# Designing a nanobody against a Flavobacteriales peptidase M15C domain-containing protein

Target: MTTLSSEGYTANKSWQAYEDISTGSESTDKKIATLHPSIQNQMKSFILKAKYRYGIDLRVTDGFRSVEEQDKLYAKGRTAPGNIVTKARGGYSNHNFGLAVDVVPFENGKLNWETKKWDIIGRIGESRGLEWGGRWKFLDRPHFQNLFGKTLKELRALPKDANGLPIIK

Starting nanobody (each chain is numbered sequentially): QVQLQESGGGLVQAGGSLRLSCKASGISFSLYLTTWYRQAPGKERELVALIARGGATETVDSVKGRFTISRDNVQNTVYLEMNNLKPEDTAVYYCNAVLVPTYDNYWGQGTQVTVSS

Predicted starting complex, target first:
Amino acid sequence: MTTLSSEGYTANKSWQAYEDISTGSESTDKKIATLHPSIQNQMKSFILKAKYRYGIDLRVTDGFRSVEEQDKLYAKGRTAPGNIVTKARGGYSNHNFGLAVDVVPFENGKLNWETKKWDIIGRIGESRGLEWGGRWKFLDRPHFQNLFGKTLKELRALPKDANGLPIIK
Amino acid sequence: QVQLQESGGGLVQAGGSLRLSCKASGISFSLYLTTWYRQAPGKERELVALIARGGATETVDSVKGRFTISRDNVQNTVYLEMNNLKPEDTAVYYCNAVLVPTYDNYWGQGTQVTVSS
């Protein structure tokens, strides 16, 4: 069944048709496989809609980010050299729950971080039920997420599975 | 100050092998999306291979099975192992690193690979 819904994760079984479908990029497929199981197929639906309906070949450049990795990013410009790059300590980024991705279009043989297509990419993601960071006051155009209506505090309080991901029911 | 330094290029006969290295200072590759690009004379720069922050790799179809990207986080170095080289692989090879989540973007100066027939 390939019926798709824009209502997001509450129609998670409607995304099931994507379970064994490749995005066409091995790296993107591997990054999606690191995500919380509840959004993996939703993210595939976003990537595939962009590719086949709009001709935009999106690559996932970041998915799950461990608490340790997040703390290393947090240390930049504080206890480690460089500029400050995040306000979130480990456990305080939605990537730490496997509920967020960063994407970039692959255009003309290149990853195009300066694409002019961010607005259409954002709308495509929203049509698949994702929240887009390009609407935020602190702009994050590559960022897409689904928190299942939960706050960061709520996600942090949930029990974790064997992979350290929150158990969402 | 961020610097990426490529090395390992040179002249090699068709069918031969080279290993390119990209050593970083001022950043830790473990936090970066790292990509090898190449540019042949008169052509646009093109992606050859990438390694994501978490270790997932991809190579373009024209080099799949012949080129392998890898990363050594202790040495802070990214490699491109190039086997069964062809004259079509002749290009300047560039290392690129992008910090996710800020998308700060850094390039090396390139290393020449020349494959003679």
């Amino acid at each position: 069944m390939t019926t798709l819904s824009s209502e997001g994760y509450t129609a998670n079984k409607s995304w099931q048709a994507y379970e064994d479908i490749s995005t066409g990029s091995e790296s993107t497929d591997k990054k999606i496989a690191t995500l919380h199981p509840s959004i993996q197929n939703q993210m595939k639906s976003f990537i595939l809609k962009a590719k086949y309906r709009y001709g935009i070949d999106l690559r996932v450049t970041d998915g799950f980010r461990s608490v340790e990795e997040q703390d290393k990013l947090y240390a930049k410009g504080r206890t480690a050299p460089g500029n400050i790059v995040t306000k979130a300590r480990g456990g305080y980024s939605n990537h730490n729950f496997g509920l967020a991705v960063d994407v970039v279009p692959f255009e003309n043989g290149k990853l195009n971080w300066e694409t002019k297509k961010w607005d259409i990419i954002g709308r495509i993601g929203e049509s698949r039920g994702l929240e887009w960071g390009g609407r935020w006051k602190f702009l994050d155009r590559p960022h897409f997420q689904n928190l299942f209506g939960k706050t960061l505090k709520e996600l942090r309080a949930l029990p974790k599975d064997a992979n350290g991901l929150p158990i969402i029911k | 100050q961020v610097q990426l330094q490529e090395s390992g290029g040179g002249l090699v006969q068709a069918g031969g092998s080279l290993r390119l290295s990209c050593k970083a200072s001022g950043i830790s590759f473990s936090l970066y999306l790292t990509t090898w690009y190449r540019q042949a004379p008169g052509k646009e720069r093109e992606l050859v291979a990438l390694i994501a922050r978490g270790g997932a790799t991809e190579t373009v179809d024209s080099v799949k099975g012949r080129f392998t990207i890898s990363r050594d986080n202790v040495q802070n170095t990214v490699y491109l192992e190039m086997n069964n080289l062809k004259p079509e692989d002749t290009a300047v090879y560039y290392c690129n690193a992008v910090l996710v989540p800020t998308y700060d973007n850094y390039w090396g100066q390139g290393t020449q690979v020349t494959v003679s027939s």

All structures and binding outcomes here are computed predictions, not laboratory measurements.

## 1. Glu58→Gly/Pro101→Tyr

Q: In the nanobody's CDR2, Glu58 forms a salt bridge with target Arg59 and hydrogen-bonds to target Ser25 and Ser27. Pro101, in CDR3, rests against target Leu73. What do glycine and tyrosine do here?

A: The predicted effect is strongly negative, with no reliable binding pose. Glycine cannot make glutamate's side-chain bonds, though losing the rigid proline may also matter. The starting sequence remains the working design.

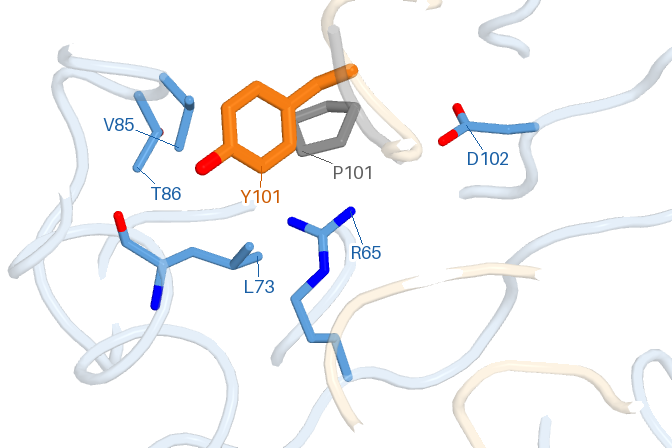
Pro101→Tyr overlaid on the earlier pose near Arg65, Leu73 and Val85, with the old side chain gray, the new one orange and target residues blue. Dashes in these pictures mark polar contacts in a single prediction; the text follows the consensus of the predictions, so the two can differ.

## 2. Val100→Asn/Thr102→Tyr

Q: In CDR3, Val100 lies against target Asp62 and Asp102, and Thr102 against target Val85. How does this mutant fare?

A: Its predicted effect is positive, so it becomes the working design. Asn100 has no lasting target contact, and Tyr102 only grazes target Glu114.

The benefit may come from their neighbors rearranging. Binder Tyr32 gains a hydrogen bond to target Lys76, Leu99 reaches target Leu73, and Pro101 moves from there to target Trp113. Meanwhile binder Tyr103 leaves target Trp113 and Pro142.

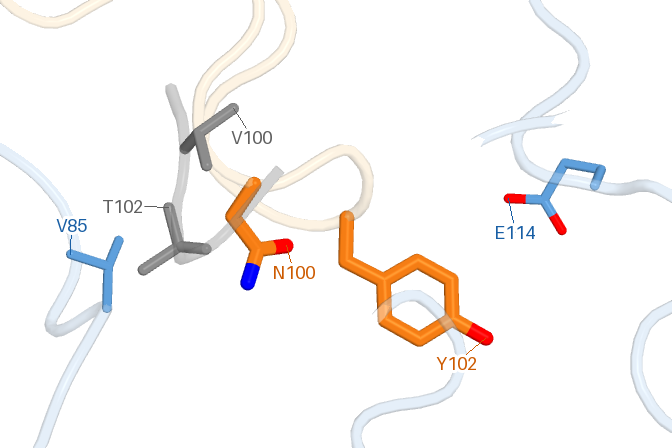
Val100→Asn/Thr102→Tyr near target Val85 and Glu114, with the old binder overlaid on the new pose.

## 3. Arg53→Asn/Glu58→Thr

Q: CDR2's Arg53 forms salt bridges with target Asp62 and Glu69 but sits near the positive Lys31 and Arg65. Glu58 pairs with target Arg59. What if both become neutral?

A: This has a large negative predicted effect, and no dependable pose emerges. Short, uncharged side chains cannot form those salt bridges, which probably outweighs any relief from repulsion.

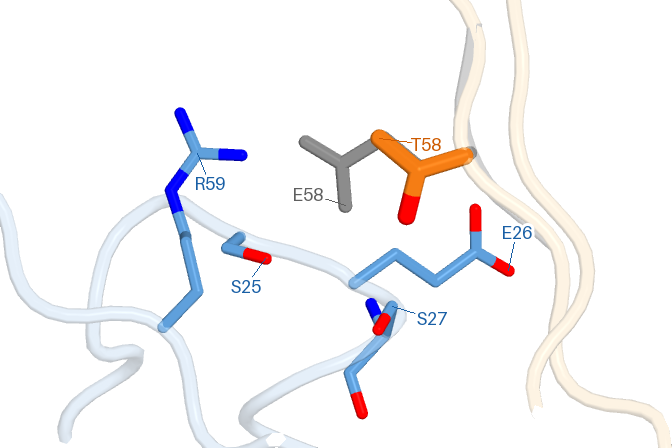
Glu58→Thr overlaid on the earlier pose, beside target Ser25, Ser27 and Arg59.

## 4. Gly54→Tyr/Leu99→Phe

Q: Gly54 in CDR2 brushes target Lys31, while Leu99 in CDR3 nestles against target Leu73, Lys76 and Val85. What happens with aromatic rings at both?

A: The predicted effect is sharply negative, leaving the binder's placement uncertain. Either ring might crowd its site, or CDR2 may need glycine's flexibility.

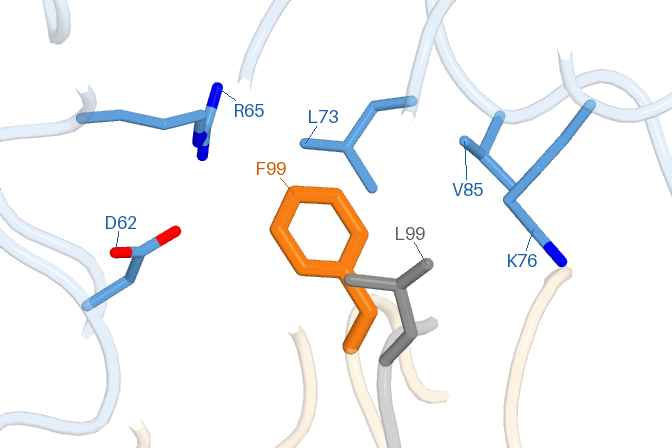
Leu99→Phe with target Leu73, Lys76 and Val85.

## 5. Arg53→Lys/Tyr103→Asp

Q: Arg53 pairs with target Asp62 and Glu69, and the backbone of CDR3's Tyr103 hydrogen-bonds to target Asn83. How do lysine and aspartate compare?

A: No convincing pose is found, and the predicted effect is heavily negative. Lysine keeps the charge but lacks arginine's broad hydrogen-bonding group. The new acid at 103 could also be responsible.

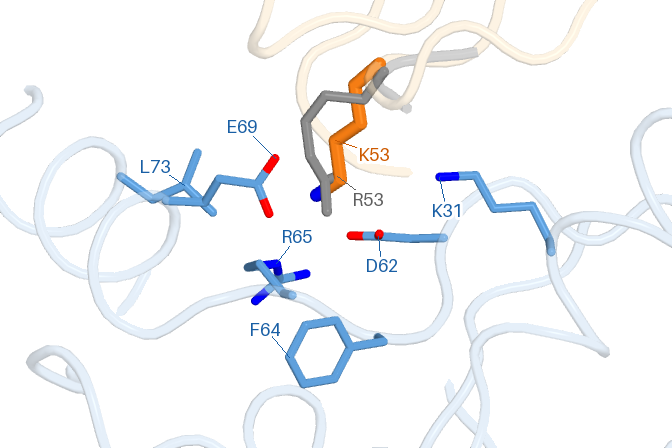
Arg53→Lys overlaid on the earlier pose, near target Asp62, Arg65 and Glu69.

## 6. Ala52→Asp/Tyr102→Phe

Q: CDR2's Ala52 just reaches target Lys31, and Tyr102 skims target Glu114. What follows from adding an acid and removing a hydroxyl?

A: The predicted effect is positive, and this mutant is the new working design. Asp52 lies against target Lys31 and forms a salt bridge with it, while Phe102 still only skims Glu114. Fuller contact with the lysine is a plausible reason, though neither mutation is tested alone.

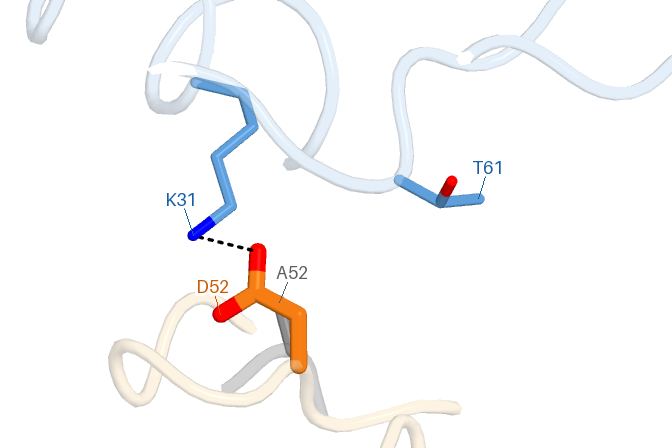
Ala52→Asp with target Lys31 and Thr61.

## 7. Leu50→Ser/Asp104→Asn

Q: Leu50 in CDR2 lightly touches target Ser27 and Leu111. Asp104 in CDR3 makes a salt bridge with target Lys76. What do serine and asparagine bring?

A: They bring a strongly negative predicted effect and no trustworthy pose. Asparagine gives up the charge pair, and serine may remove bulk that supports neighboring binder residues.

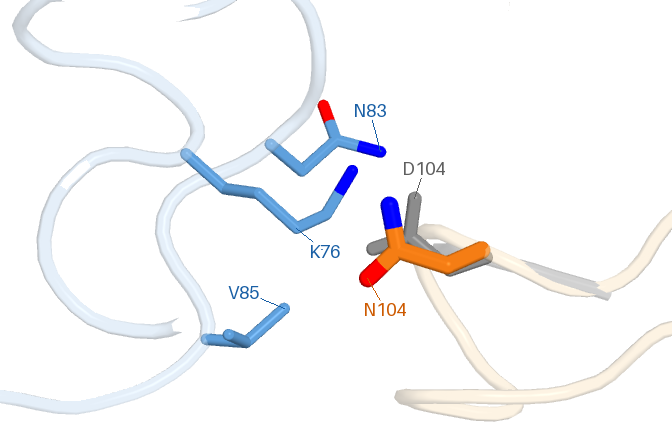
Asp104→Asn overlaid on the earlier pose, near target Lys76, Asn83 and Val85.

## 8. Arg53→Lys/Leu99→Asn

Q: Arg53 now pairs with target Asp62, and Leu99 contacts target Leu73, Lys76 and Val85. Where does this combination lead?

A: The predicted effect is steeply negative, although Lys53 pairs with both target Asp62 and Glu69. Asn99 retains only Leu73, and binder Asp104 picks up target Val85. Framework Glu44 loses its salt bridge to target Lys110. A polar amide probably suits leucine's largely nonpolar site poorly, but lysine may contribute too.

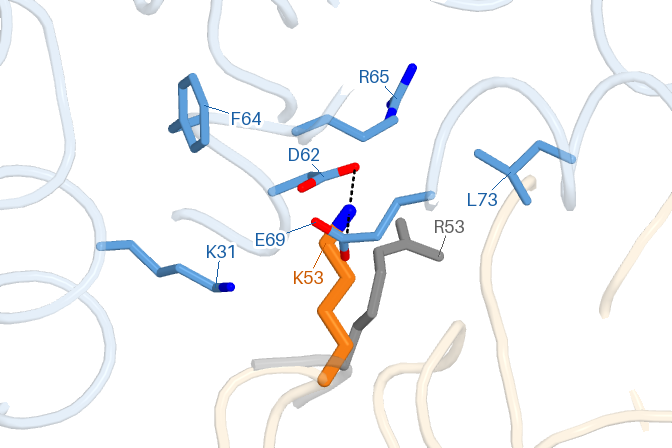
Arg53→Lys among target Asp62, Arg65 and Glu69.

## 9. Arg53→Met/Ala56→Glu

Q: Within CDR2, Arg53 pairs with target Asp62 and Ala56 rests on target Lys30. What if 53 loses its charge and 56 gains one?

A: The trade has a large negative predicted effect. Glu56 forms a salt bridge with target Lys30, but Met53 hardly reaches Asp62. Binder Glu58 also loses its packing on target Ser25 and its hydrogen bonds to the backbone of Glu26 and Ser27. The new charge pair apparently cannot offset these losses.

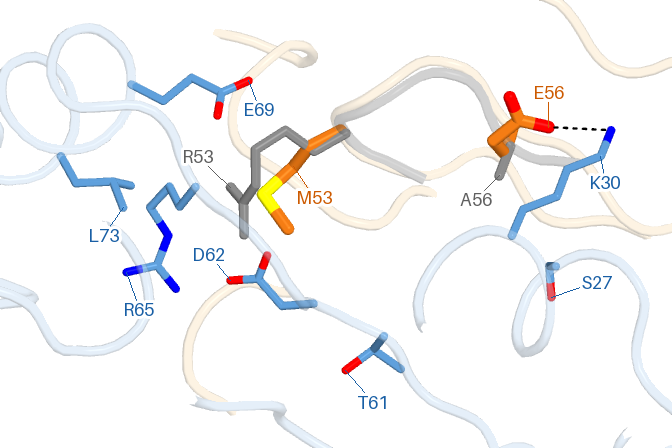
Arg53→Met/Ala56→Glu with target Lys30, Asp62 and Glu69.

## 10. Leu50→Pro/Arg53→Ser

Q: Leu50 grazes target Ser27 and Leu111, and Arg53 holds target Asp62. How do proline and serine perform?

A: The predicted effect is severely negative, and the pose is unresolved. Serine cannot make the salt bridge, and proline may distort the start of CDR2.

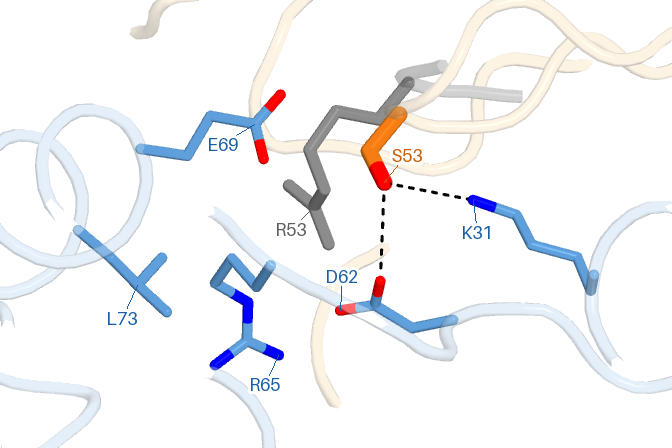
Arg53→Ser near target Asp62, Arg65 and Glu69.

## 11. Thr35→Tyr/Leu99→Ile

Q: CDR1's Thr35 makes slight contact with target Leu111, and Leu99 sits against target Leu73, Lys76 and Val85. What comes of enlarging one and reshaping the other?

A: The mutant has no credible pose, and the predicted effect is strongly negative. Tyrosine may be too large at 35, or isoleucine's branching near the backbone may spoil the fit at 99.

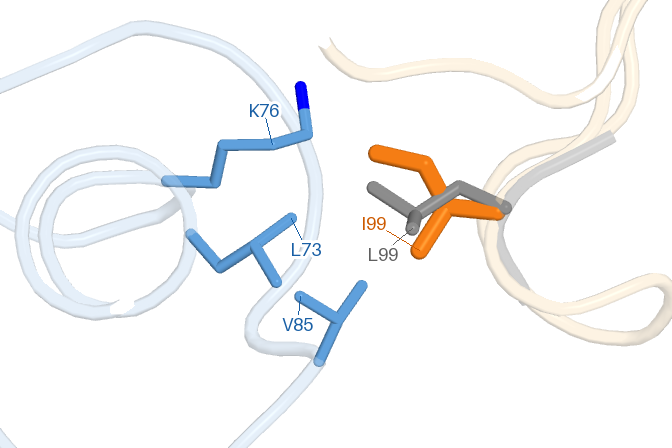
Leu99→Ile with target Leu73, Lys76 and Val85.

## 12. Asp52→Glu/Arg53→Lys

Q: Asp52 pairs with target Lys31, and Arg53 with target Asp62. What happens when side chains change but charges stay?

A: A large negative effect is predicted. Glu52 keeps the salt bridge to target Lys31 and adds a hydrogen bond to Ser27, while Lys53 pairs with target Asp62 and Glu69. These contacts look favorable and do not explain the result.

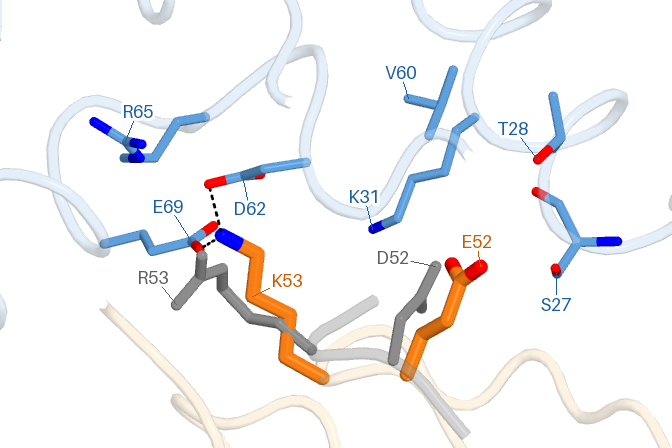
Asp52→Glu/Arg53→Lys with target Ser27, Lys31, Asp62 and Glu69.

## 13. Asp52→Thr/Tyr103→Arg

Q: Asp52 has its salt bridge to target Lys31. Tyr103 lies against target Asn83 and hydrogen-bonds to it through the backbone. How do threonine and arginine fare?

A: Here the predicted effect is positive, and both mutations enter the working design. Thr52 still lies against target Lys31, so the salt bridge appears dispensable. Arg103 keeps the bond to target Asn83 and adds one to the backbone of Ile84. Binder Leu31 also packs against target Leu73, and Phe102 against target Glu114. These additions may together account for the gain.

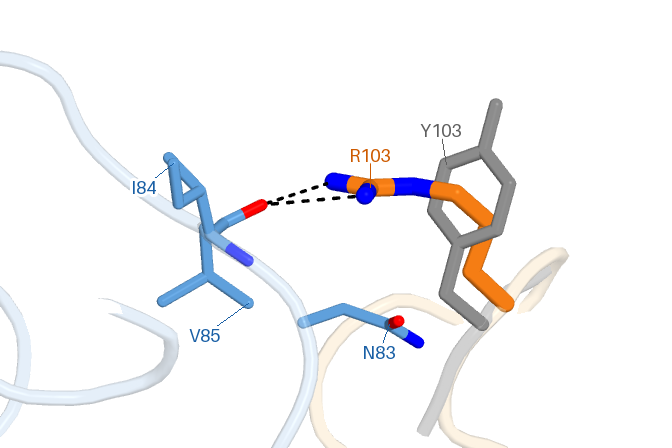
Tyr103→Arg with target Asn83, Ile84 and Val85.

## 14. Arg53→Lys/Leu99→Phe

Q: Arg53 pairs with target Asp62 and Glu69, and Leu99 touches target Leu73, Lys76 and Val85. What do lysine and phenylalanine do together?

A: Their predicted effect is heavily negative. Lys53 keeps both salt bridges, while Phe99 exchanges target Lys76 for Arg65. Binder Glu58 loses its bond to the target's Glu26 backbone, and Phe102 its packing on target Glu114. The ring may shift the binder, but lysine's share is unknown.

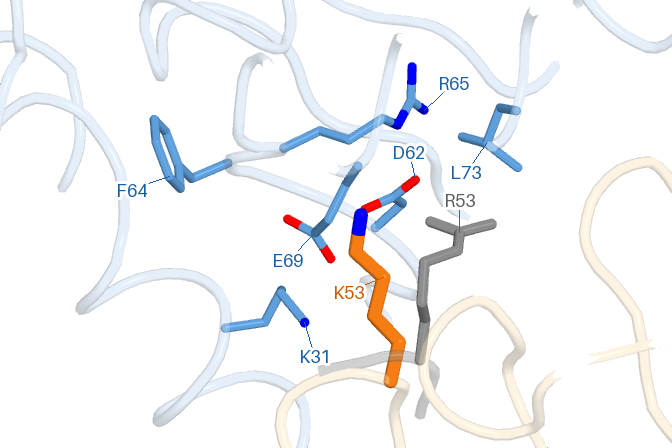
Arg53→Lys beside target Asp62, Arg65 and Glu69.

## 15. Thr57→Arg/Tyr106→Leu

Q: CDR2's Thr57 brushes target Glu26 and Ser27, and CDR3's Tyr106 brushes target Asn83. What happens when these peripheral residues change?

A: The predicted effect is sharply negative. Arg57 forms no salt bridge with target Glu26, Leu106 has no stable target contact, and binder Phe102 no longer packs against target Glu114. Such small changes do not readily explain so large a loss.

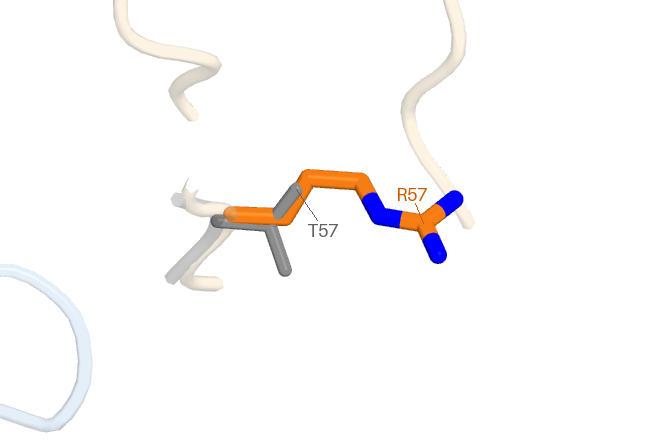
Thr57→Arg, with no target residue close enough to be drawn.

## What the target wants

The best design is mutant 13, which carries Ala52→Thr/Val100→Asn/Thr102→Phe/Tyr103→Arg. Relative to the start, the predicted effect is strongly positive, and the modelled interface is confident.

Final nanobody: QVQLQESGGGLVQAGGSLRLSCKASGISFSLYLTTWYRQAPGKERELVALITRGGATETVDSVKGRFTISRDNVQNTVYLEMNNLKPEDTAVYYCNAVLNPFRDNYWGQGTQVTVSS

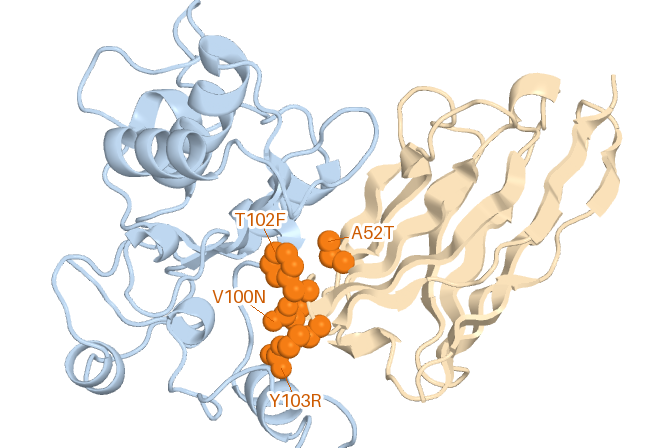
The final complex, with the target pale blue, the binder pale orange and side chains that differ from the start as orange spheres.

The predictions favor arginine at binder position 53, facing target Asp62 and Glu69, and glutamate at 58, facing target Arg59 and the Ser25–Ser27 stretch. They favor leucine at 99, against target Leu73, Lys76 and Val85. Every mutant altering one of these fares far worse, even with lysine at 53 or isoleucine at 99, though each also carries a second mutation.

Nonpolar binder residues Leu33, Val98 and Pro101 cover target Trp113, and Leu31 meets target Leu73. Framework Tyr37, Glu44 and Leu47 engage the target loop from Phe106 to Leu111. Of these, only Pro101 is ever mutated, so their importance is inferred mainly from contacts.

Predicted gains come with threonine or aspartate at 52, beside target Lys31, and with asparagine at 100, an aromatic ring at 102 and arginine at 103. The predictions argue against adding bulk at 35 or 54, replacing Leu50, neutralizing Asp104, or winning a new salt bridge at the expense of established contacts.